# Reshaping a minibinder for a CARD domain-containing protein

The target is a CARD domain-containing protein from Capitella teleta.

Target sequence: MALLSEQRKQILTENRVELVETIELHGLWDYLRSHKIVTEQDVARIKLNRTSHEQIGKLLDHLAKRTESDFEAFCECLIATDQGHIATDILCYRTYSAQSPSNKDTCTYRKKKHEKYSFNY

Starting binder: NELEDLLEALRSRLHRLRKFREHDVRQIRKYTRLLKAALASGGPSAASDAAEHREMVIYHIARLIRVTAKIAIVKAAIRIVEELIRAQQ

Predicted complex (target, then binder):
Amino acid sequence: MALLSEQRKQILTENRVELVETIELHGLWDYLRSHKIVTEQDVARIKLNRTSHEQIGKLLDHLAKRTESDFEAFCECLIATDQGHIATDILCYRTYSAQSPSNKDTCTYRKKKHEKYSFNY
Amino acid sequence: NELEDLLEALRSRLHRLRKFREHDVRQIRKYTRLLKAALASGGPSAASDAAEHREMVIYHIARLIRVTAKIAIVKAAIRIVEELIRAQQ
Repeated sequence: MALLSEQRKQILTENRVELVETIELHGLWDYLRSHKIVTEQDVARIKLNRTSHEQIGKLLDHLAKRTESDFEAFCECLIATDQGHIATDILCYRTYSAQSPSNKDTCTYRKKKHEKYSFNY
Repeated sequence: NELEDLLEALRSRLHRLRKFREHDVRQIRKYTRLLKAALASGGPSAASDAAEHREMVIYHIARLIRVTAKIAIVKAAIRIVEELIRAQQ
């Protein structure tokens, strides 16, 4: 059970603004609970934050302290809630069945020089 | 070189934004169907379900408006960068 890699921690940090603006929590909580990524107490604590942006931010902070397995399960939760584009394009998650020969790398992690040019519109 | 890196980043951003727009369109269609079904059913939770689905439609419309504006801005930026690259050769 490996803690989250530095590469994936960096993905969460570098893409925080886009993740906070794009993730939708509606319907996601039950999946996070069933995969044991969060406890009922975690959910209650995170939901004390007034905005979804703050709640998502706290969820990302929680995820950064978890395991590689929990990160992958989180990506599966996004896929299950029709947010698979976030998992693949922002979190750089590749599922076994999602392999595509024509898939261009749209993940921003590998473009370190583009941090100065990144746009979060 | 720096302009070409910027152009690639903008094109990647545009690709992601188009996917996000498609997602919002799908959610609007989904919740509109759910709203109509809740209103037609008349079951014990019909009014509560309809209110929730209506909120989701409005939520995704607001997101669709924002992402559409972002796409327009990124497309304009791409055109400007392409012109600058051509001016350099």

All structures and outcomes here come from computation, and none has been measured in an experiment.

## Mutant 1: p.Leu6Thr and p.Met56Arg

What happens when the binder takes threonine in helix 1 and arginine in helix 2?

Result: The mutant is far superior by the score and becomes the reference, the design against which new mutants are built and judged. Arg56 keeps methionine's packing against target His26 and adds a salt bridge to target Glu24. The binder shifts, and helix 1 gives up contacts with target Tyr117 and Phe119. The new charge pair plausibly explains the gain, though neither replacement is tested alone.

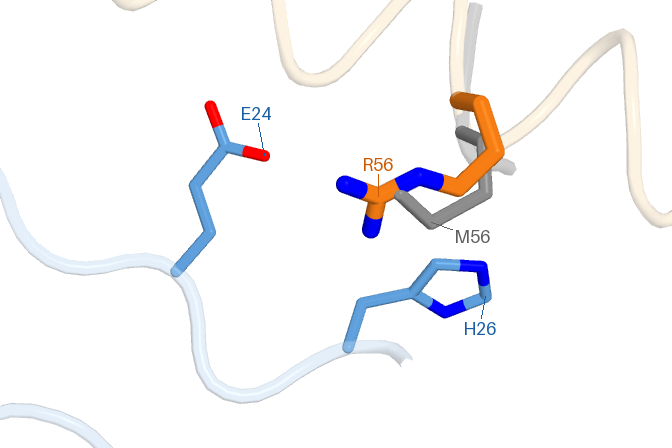
Replacement p.Met56Arg beside target Glu24 and His26, with the old side chain gray, the new one orange and target residues blue. These views use one predicted model apiece and draw its polar contacts as dashes; the discussion ignores those that don't recur across predictions.

## Mutant 2: p.Glu22Arg and p.His23Tyr

How does helix 1 respond to a charge reversal beside a larger ring?

Result: The pair is predicted to be harmful. Binder position 22 has no lasting contact either way. Tyr23 retains histidine's hydrogen bond to target Glu24 and reaches target Gln83, but loses the bond to the target's Asp82 backbone. Extra packing may not repay that loss.

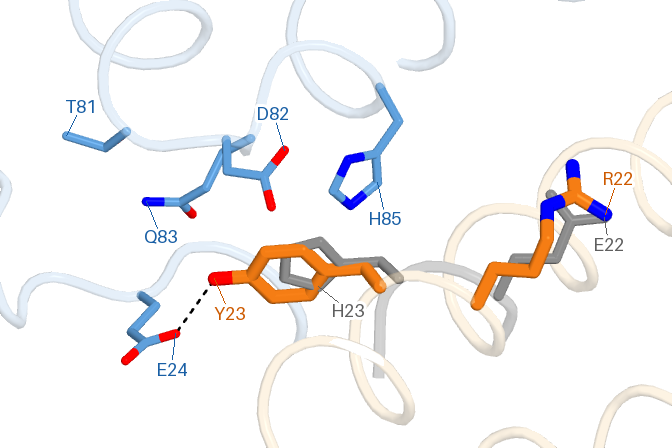
Replacements p.His23Tyr and p.Glu22Arg with target Glu24, Asp82, Gln83 and His85.

## Mutant 3: p.Arg16His and p.Arg63Tyr

What if an arginine in each helix becomes a ring?

Result: By the score, this mutant is far inferior, and it cannot be placed reliably on the target. In the reference, binder Arg16 and Arg63 form salt bridges with target Glu18 and Glu24, respectively. Largely neutral rings probably substitute poorly beside these acids.

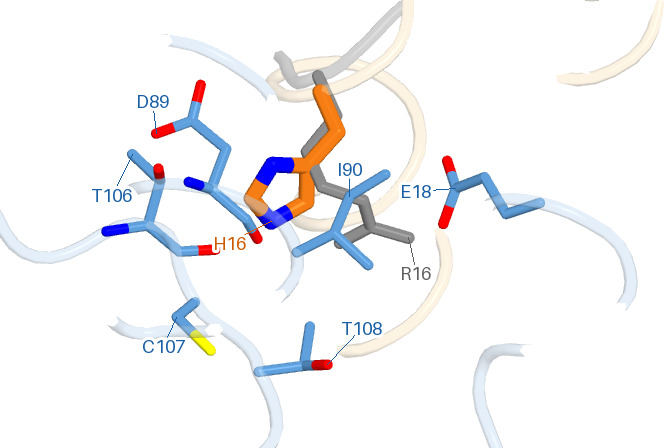
Replacement p.Arg16His, overlaid on the reference pose, near target Glu18 and Asp89.

## Mutant 4: p.Phe20Trp and p.Arg56Tyr

How do tryptophan in helix 1 and tyrosine in helix 2 fare?

Result: They are predicted to be very harmful, leaving the binding arrangement uncertain. Binder Phe20 sits against target Glu18, Thr22, His85 and Ile90, where tryptophan may be too bulky. Tyrosine also removes the charge paired with target Glu24.

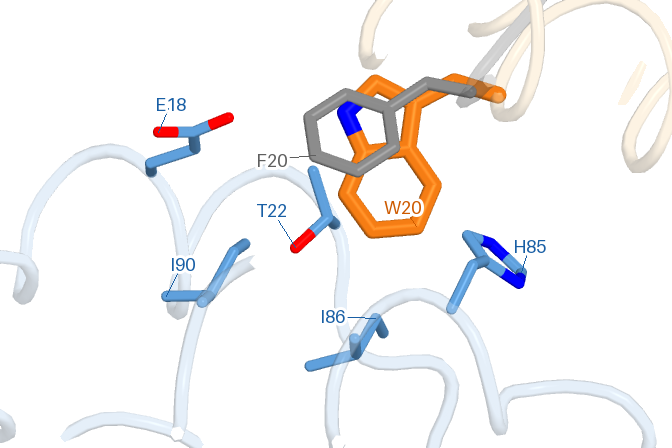
Replacement p.Phe20Trp among target Glu18, Thr22, His85 and Ile90.

## Mutant 5: p.Ser12His and p.Arg63Tyr

What follows when tyrosine at 63 accompanies histidine at 12 in helix 1?

Result: The mutant is far inferior by the score, with no dependable placement. Binder Ser12 and Arg63 hydrogen-bond to the target backbone at Thr106 and Thr22, respectively. Both Tyr63 mutants fare badly, which casts suspicion on losing that arginine without proving it responsible.

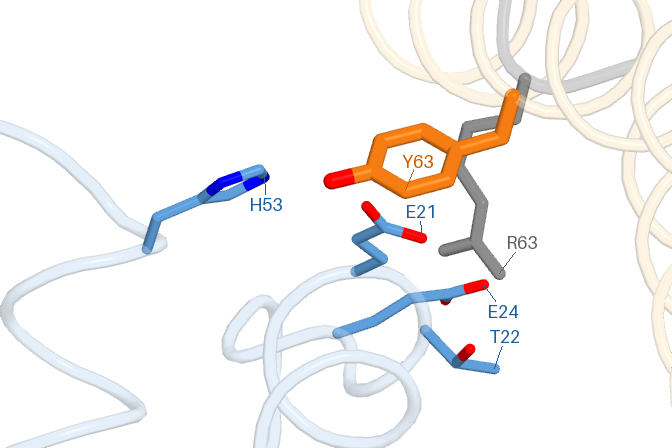
Replacement p.Arg63Tyr, overlaid on the reference pose, near target Glu21, Thr22 and Glu24.

## Mutant 6: p.Arg56Ser and p.Arg63Phe

What if serine and phenylalanine replace two arginines of helix 2?

Result: This is predicted to be strongly harmful, and no convincing complex emerges. Both arginines form salt bridges with target Glu24. Neither newcomer is charged, so that acid presumably loses its partners.

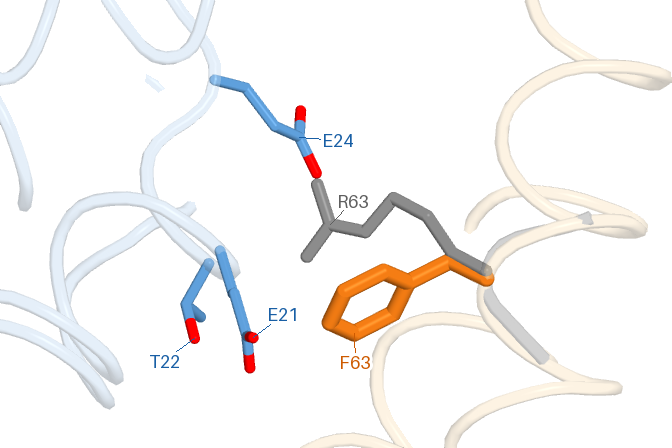
Replacement p.Arg63Phe, overlaid on the reference pose, beside target Glu21, Thr22 and Glu24.

## Mutant 7: p.Glu8Lys and p.Arg56Ile

What comes of adding positive charge to helix 1 while removing it from helix 2?

Result: The score rates this mutant far inferior, and its position on the target is unresolved. Binder Glu8 only grazes target Lys111, although lysine there could be repelled. The likelier cost is that isoleucine cannot form a salt bridge with target Glu24.

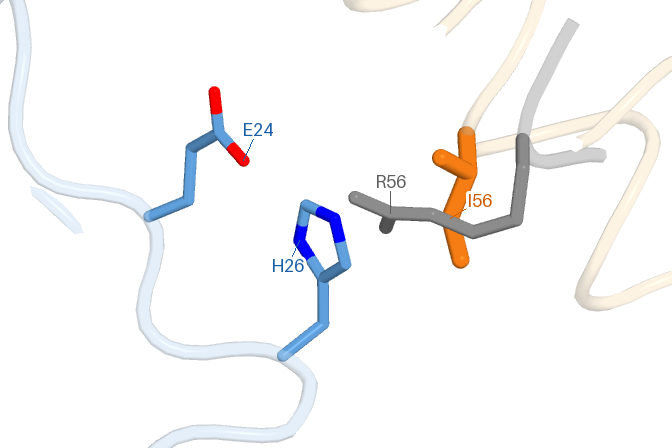
Replacement p.Arg56Ile next to target Glu24 and His26.

## Mutant 8: p.Arg26Tyr and p.Gln27His

How do rings serve at two adjacent polar positions of helix 1?

Result: They are predicted to be very harmful, yielding no trustworthy pose. In the reference, target Asp82 receives a salt bridge from binder Arg26 and a hydrogen bond from binder Gln27. Stiffer rings may struggle to reach that carboxylate.

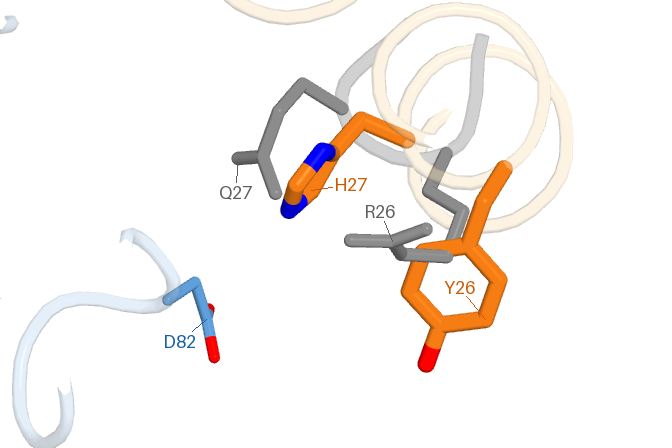
Replacements p.Gln27His and p.Arg26Tyr with target Asp82.

## Mutant 9: p.Arg26Asn and p.Arg56Tyr

What if neutral hydrogen-bonding groups replace an arginine in each helix?

Result: The mutant is inferior by the score. The pose moves, and binder positions 26 and 27 release target Asp82. Tyr56 still rests against target His26 but lacks the bridge to target Glu24. New hydrogen bonds from binder His60 to both residues apparently cannot compensate.

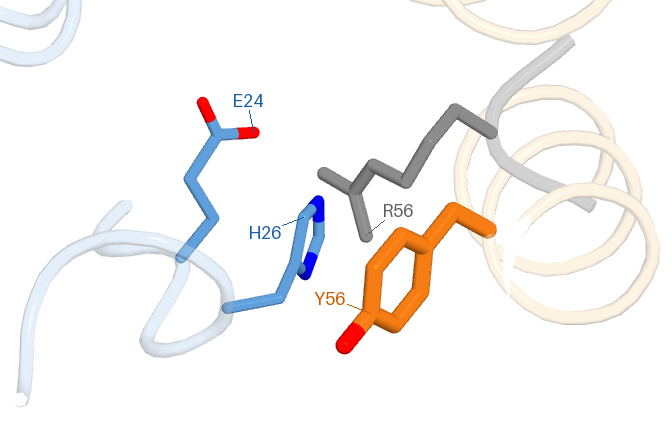
Replacement p.Arg56Tyr beside target Glu24 and His26.

## Mutant 10: p.Tyr59Glu and p.Arg63Glu

What do two added glutamates do on helix 2?

Result: They are predicted to be severely harmful, and the binder finds no reliable placement. Both original side chains lie against target Glu24, so repulsion between acids is a reasonable inference.

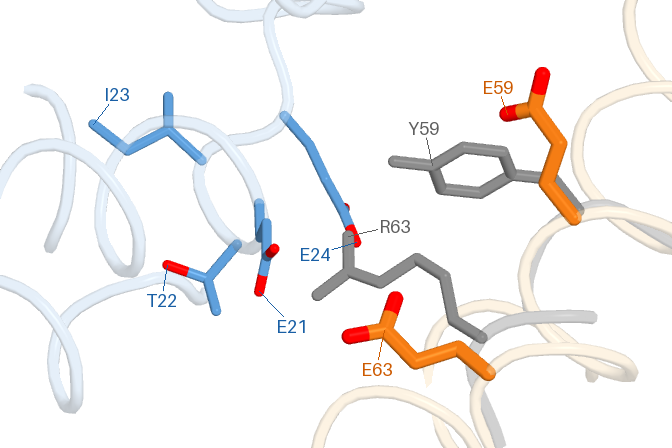
Replacements p.Arg63Glu and p.Tyr59Glu near target Glu21, Thr22 and Glu24.

## Mutant 11: p.Phe20Asn and p.His60Lys

How does a small amide in helix 1 combine with lysine in helix 2?

Result: The combination is inferior by the score. Binder position 60, formerly just brushing target Glu24, now forms a salt bridge with it. However, Asn20 trades broad packing for a hydrogen bond to target His85. The pose shifts, breaking binder His23's bond to target Glu24 and binder Arg26's bridge to target Asp82. These losses seem to outweigh the gains.

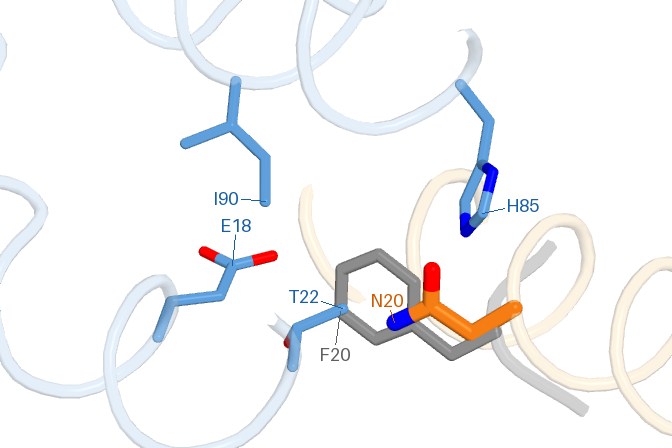
Replacement p.Phe20Asn among target Glu18, Thr22, His85 and Ile90.

## Mutant 12: p.His15Trp and p.Lys19Asn

What about a larger ring and a neutral amide, one turn apart in helix 1?

Result: Together they are predicted to be harmful. Trp15 extends histidine's packing on target Thr106 to target Asp89 and Lys104, while Asn19 turns a salt bridge with Asp89 into a hydrogen bond. The contacts do not clearly explain the decline.

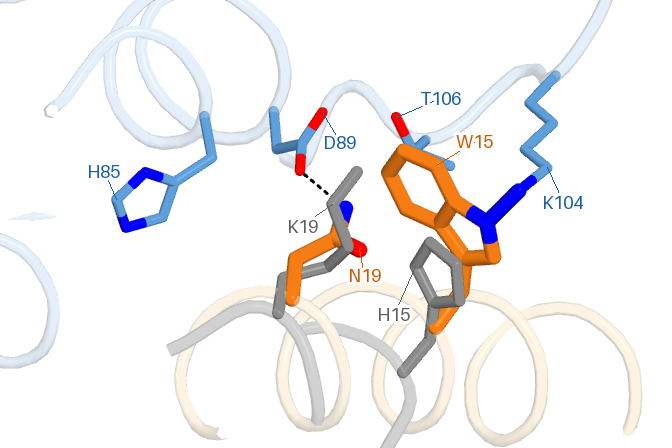
Replacements p.His15Trp and p.Lys19Asn with target His85, Asp89, Lys104 and Thr106.

## Mutant 13: p.Arg13His and p.Arg56Phe

What changes with histidine in helix 1 and phenylalanine in helix 2?

Result: By the score, the mutant is inferior. Binder position 13 loses its salt bridge to target Glu18, and Phe56 touches target His26 without bridging to target Glu24. Binder Phe20 also sheds some packing. Contacts gained elsewhere probably do not offset the missing charge pairs.

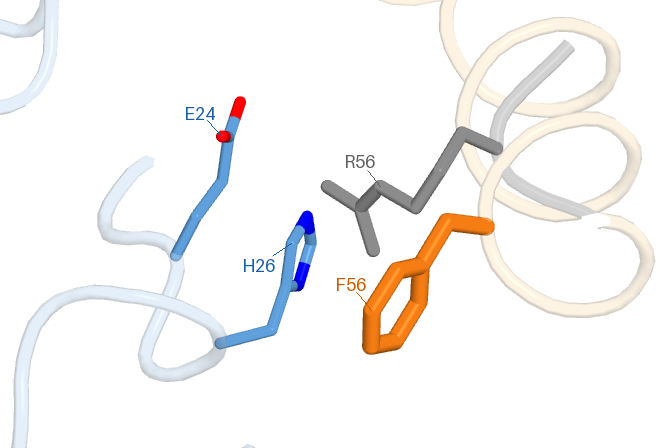
Replacement p.Arg56Phe near target Glu24 and His26.

## Mutant 14: p.Glu52Pro and p.Arg56Ser

How does helix 2 take to proline and serine?

Result: The pair is predicted to be highly harmful, with the complex poorly defined. Binder Glu52 scarcely meets target His26, but proline lacks a backbone amide hydrogen and may distort the helix. Serine also removes the charge facing target Glu24.

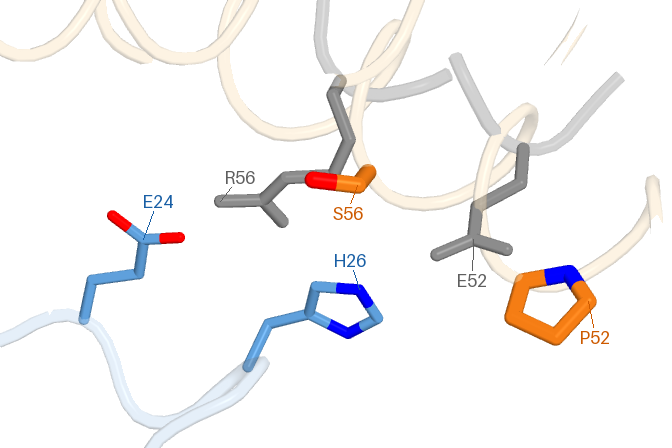
Replacements p.Arg56Ser and p.Glu52Pro with target Glu24 and His26.

## Mutant 15: p.Phe20Glu and p.His23Trp

What if helix 1 presents an acid and a tryptophan?

Result: This mutant is far inferior by the score and has no credible pose. Glu20 would put negative charge near target Glu18, while Trp23 may disrupt histidine's hydrogen bonds to target Glu24 and Asp82.

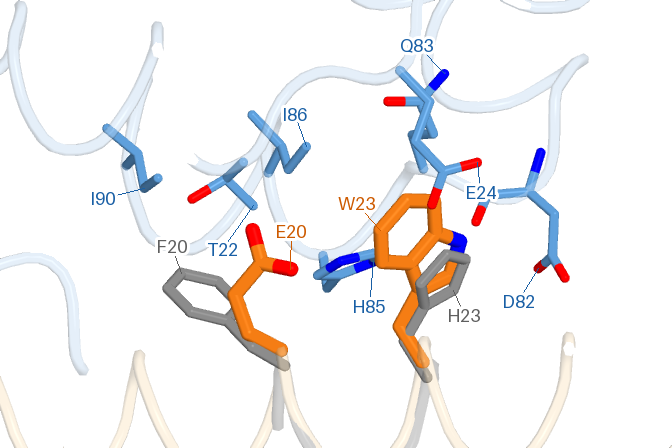
Replacements p.His23Trp and p.Phe20Glu, overlaid on the reference pose, near target Thr22, Glu24, Asp82 and His85.

## Mutant 16: p.Lys19Ile and p.Tyr59Phe

What happens when a position in each helix becomes less polar?

Result: The change is predicted to be helpful, and both replacements enter the reference. Ile19 exchanges lysine's bridge with target Asp89 for packing on target His85, so that bridge appears dispensable. Phe59 lies against target Glu24, as tyrosine does. In the shifted pose, binder Arg16 gains hydrogen bonds to target Asn15 and the Asp89 backbone, while binder His23 leaves target Asp82. The nonpolar packing may contribute, but the effects cannot be separated.

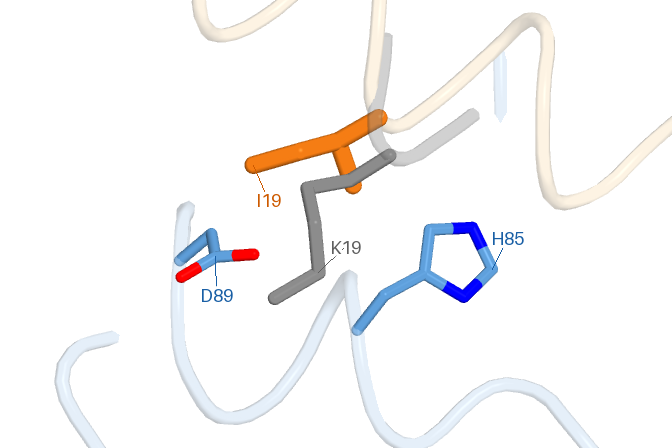
Replacement p.Lys19Ile beside target His85 and Asp89.

## Mutant 17: p.Phe20Leu and p.Ile73Ala

What follows from shrinking a hydrophobic side chain in each helix?

Result: The mutant is superior by the score and becomes the reference. Leu20 retains only target Thr22 from phenylalanine's partners, and binder position 73 makes no persistent contact before or after. Binder His23 regains target Asp82, while binder Arg16 swaps its new hydrogen bonds for packing on target Asp89. Leucine may let helix 1 settle more comfortably, though alanine could also contribute.

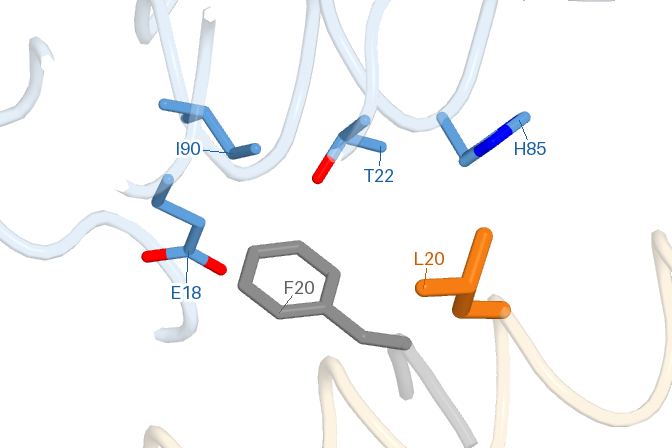
Replacement p.Phe20Leu among target Glu18, Thr22, His85 and Ile90.

## What this target wants from a binder

Mutant 17 is the best overall, far superior to the start by the score and with a confidently predicted interface. It carries p.Leu6Thr, p.Lys19Ile, p.Phe20Leu, p.Met56Arg, p.Tyr59Phe and p.Ile73Ala.

Final binder: NELEDTLEALRSRLHRLRILREHDVRQIRKYTRLLKAALASGGPSAASDAAEHRERVIFHIARLIRVTAKIAAVKAAIRIVEELIRAQQ

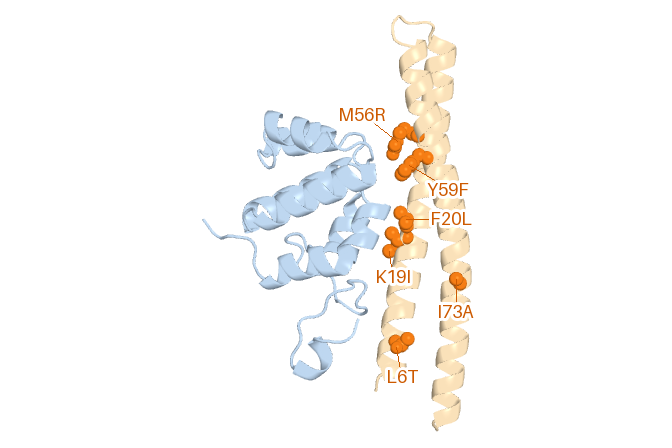
The final complex, with the target pale blue, the binder pale orange and side chains that differ from the start as orange spheres.

Because replacements come in pairs, preferences at single positions are inferences. The predictions favor positive side chains facing the target's acids: binder Arg56 and Arg63 at target Glu24, and binder Arg13 and Arg16 at target Glu18. In the final model, binder Lys30 and Lys70 also pair with target Asp82 and Glu21, respectively.

Among these charges, the predictions favor a hydrogen-bonding histidine at binder position 23 and medium-sized aliphatic side chains at 19 and 20, against target His85 and Thr22. Phenylalanine is accommodated at binder position 59.

They disfavor neutralizing those arginines, placing acids at binder positions 20, 59 or 63, enlarging the rings at 20 or 23, introducing rings at 26 and 27, and putting proline at 52 in helix 2. Additional contacts alone do not ensure better predicted binding.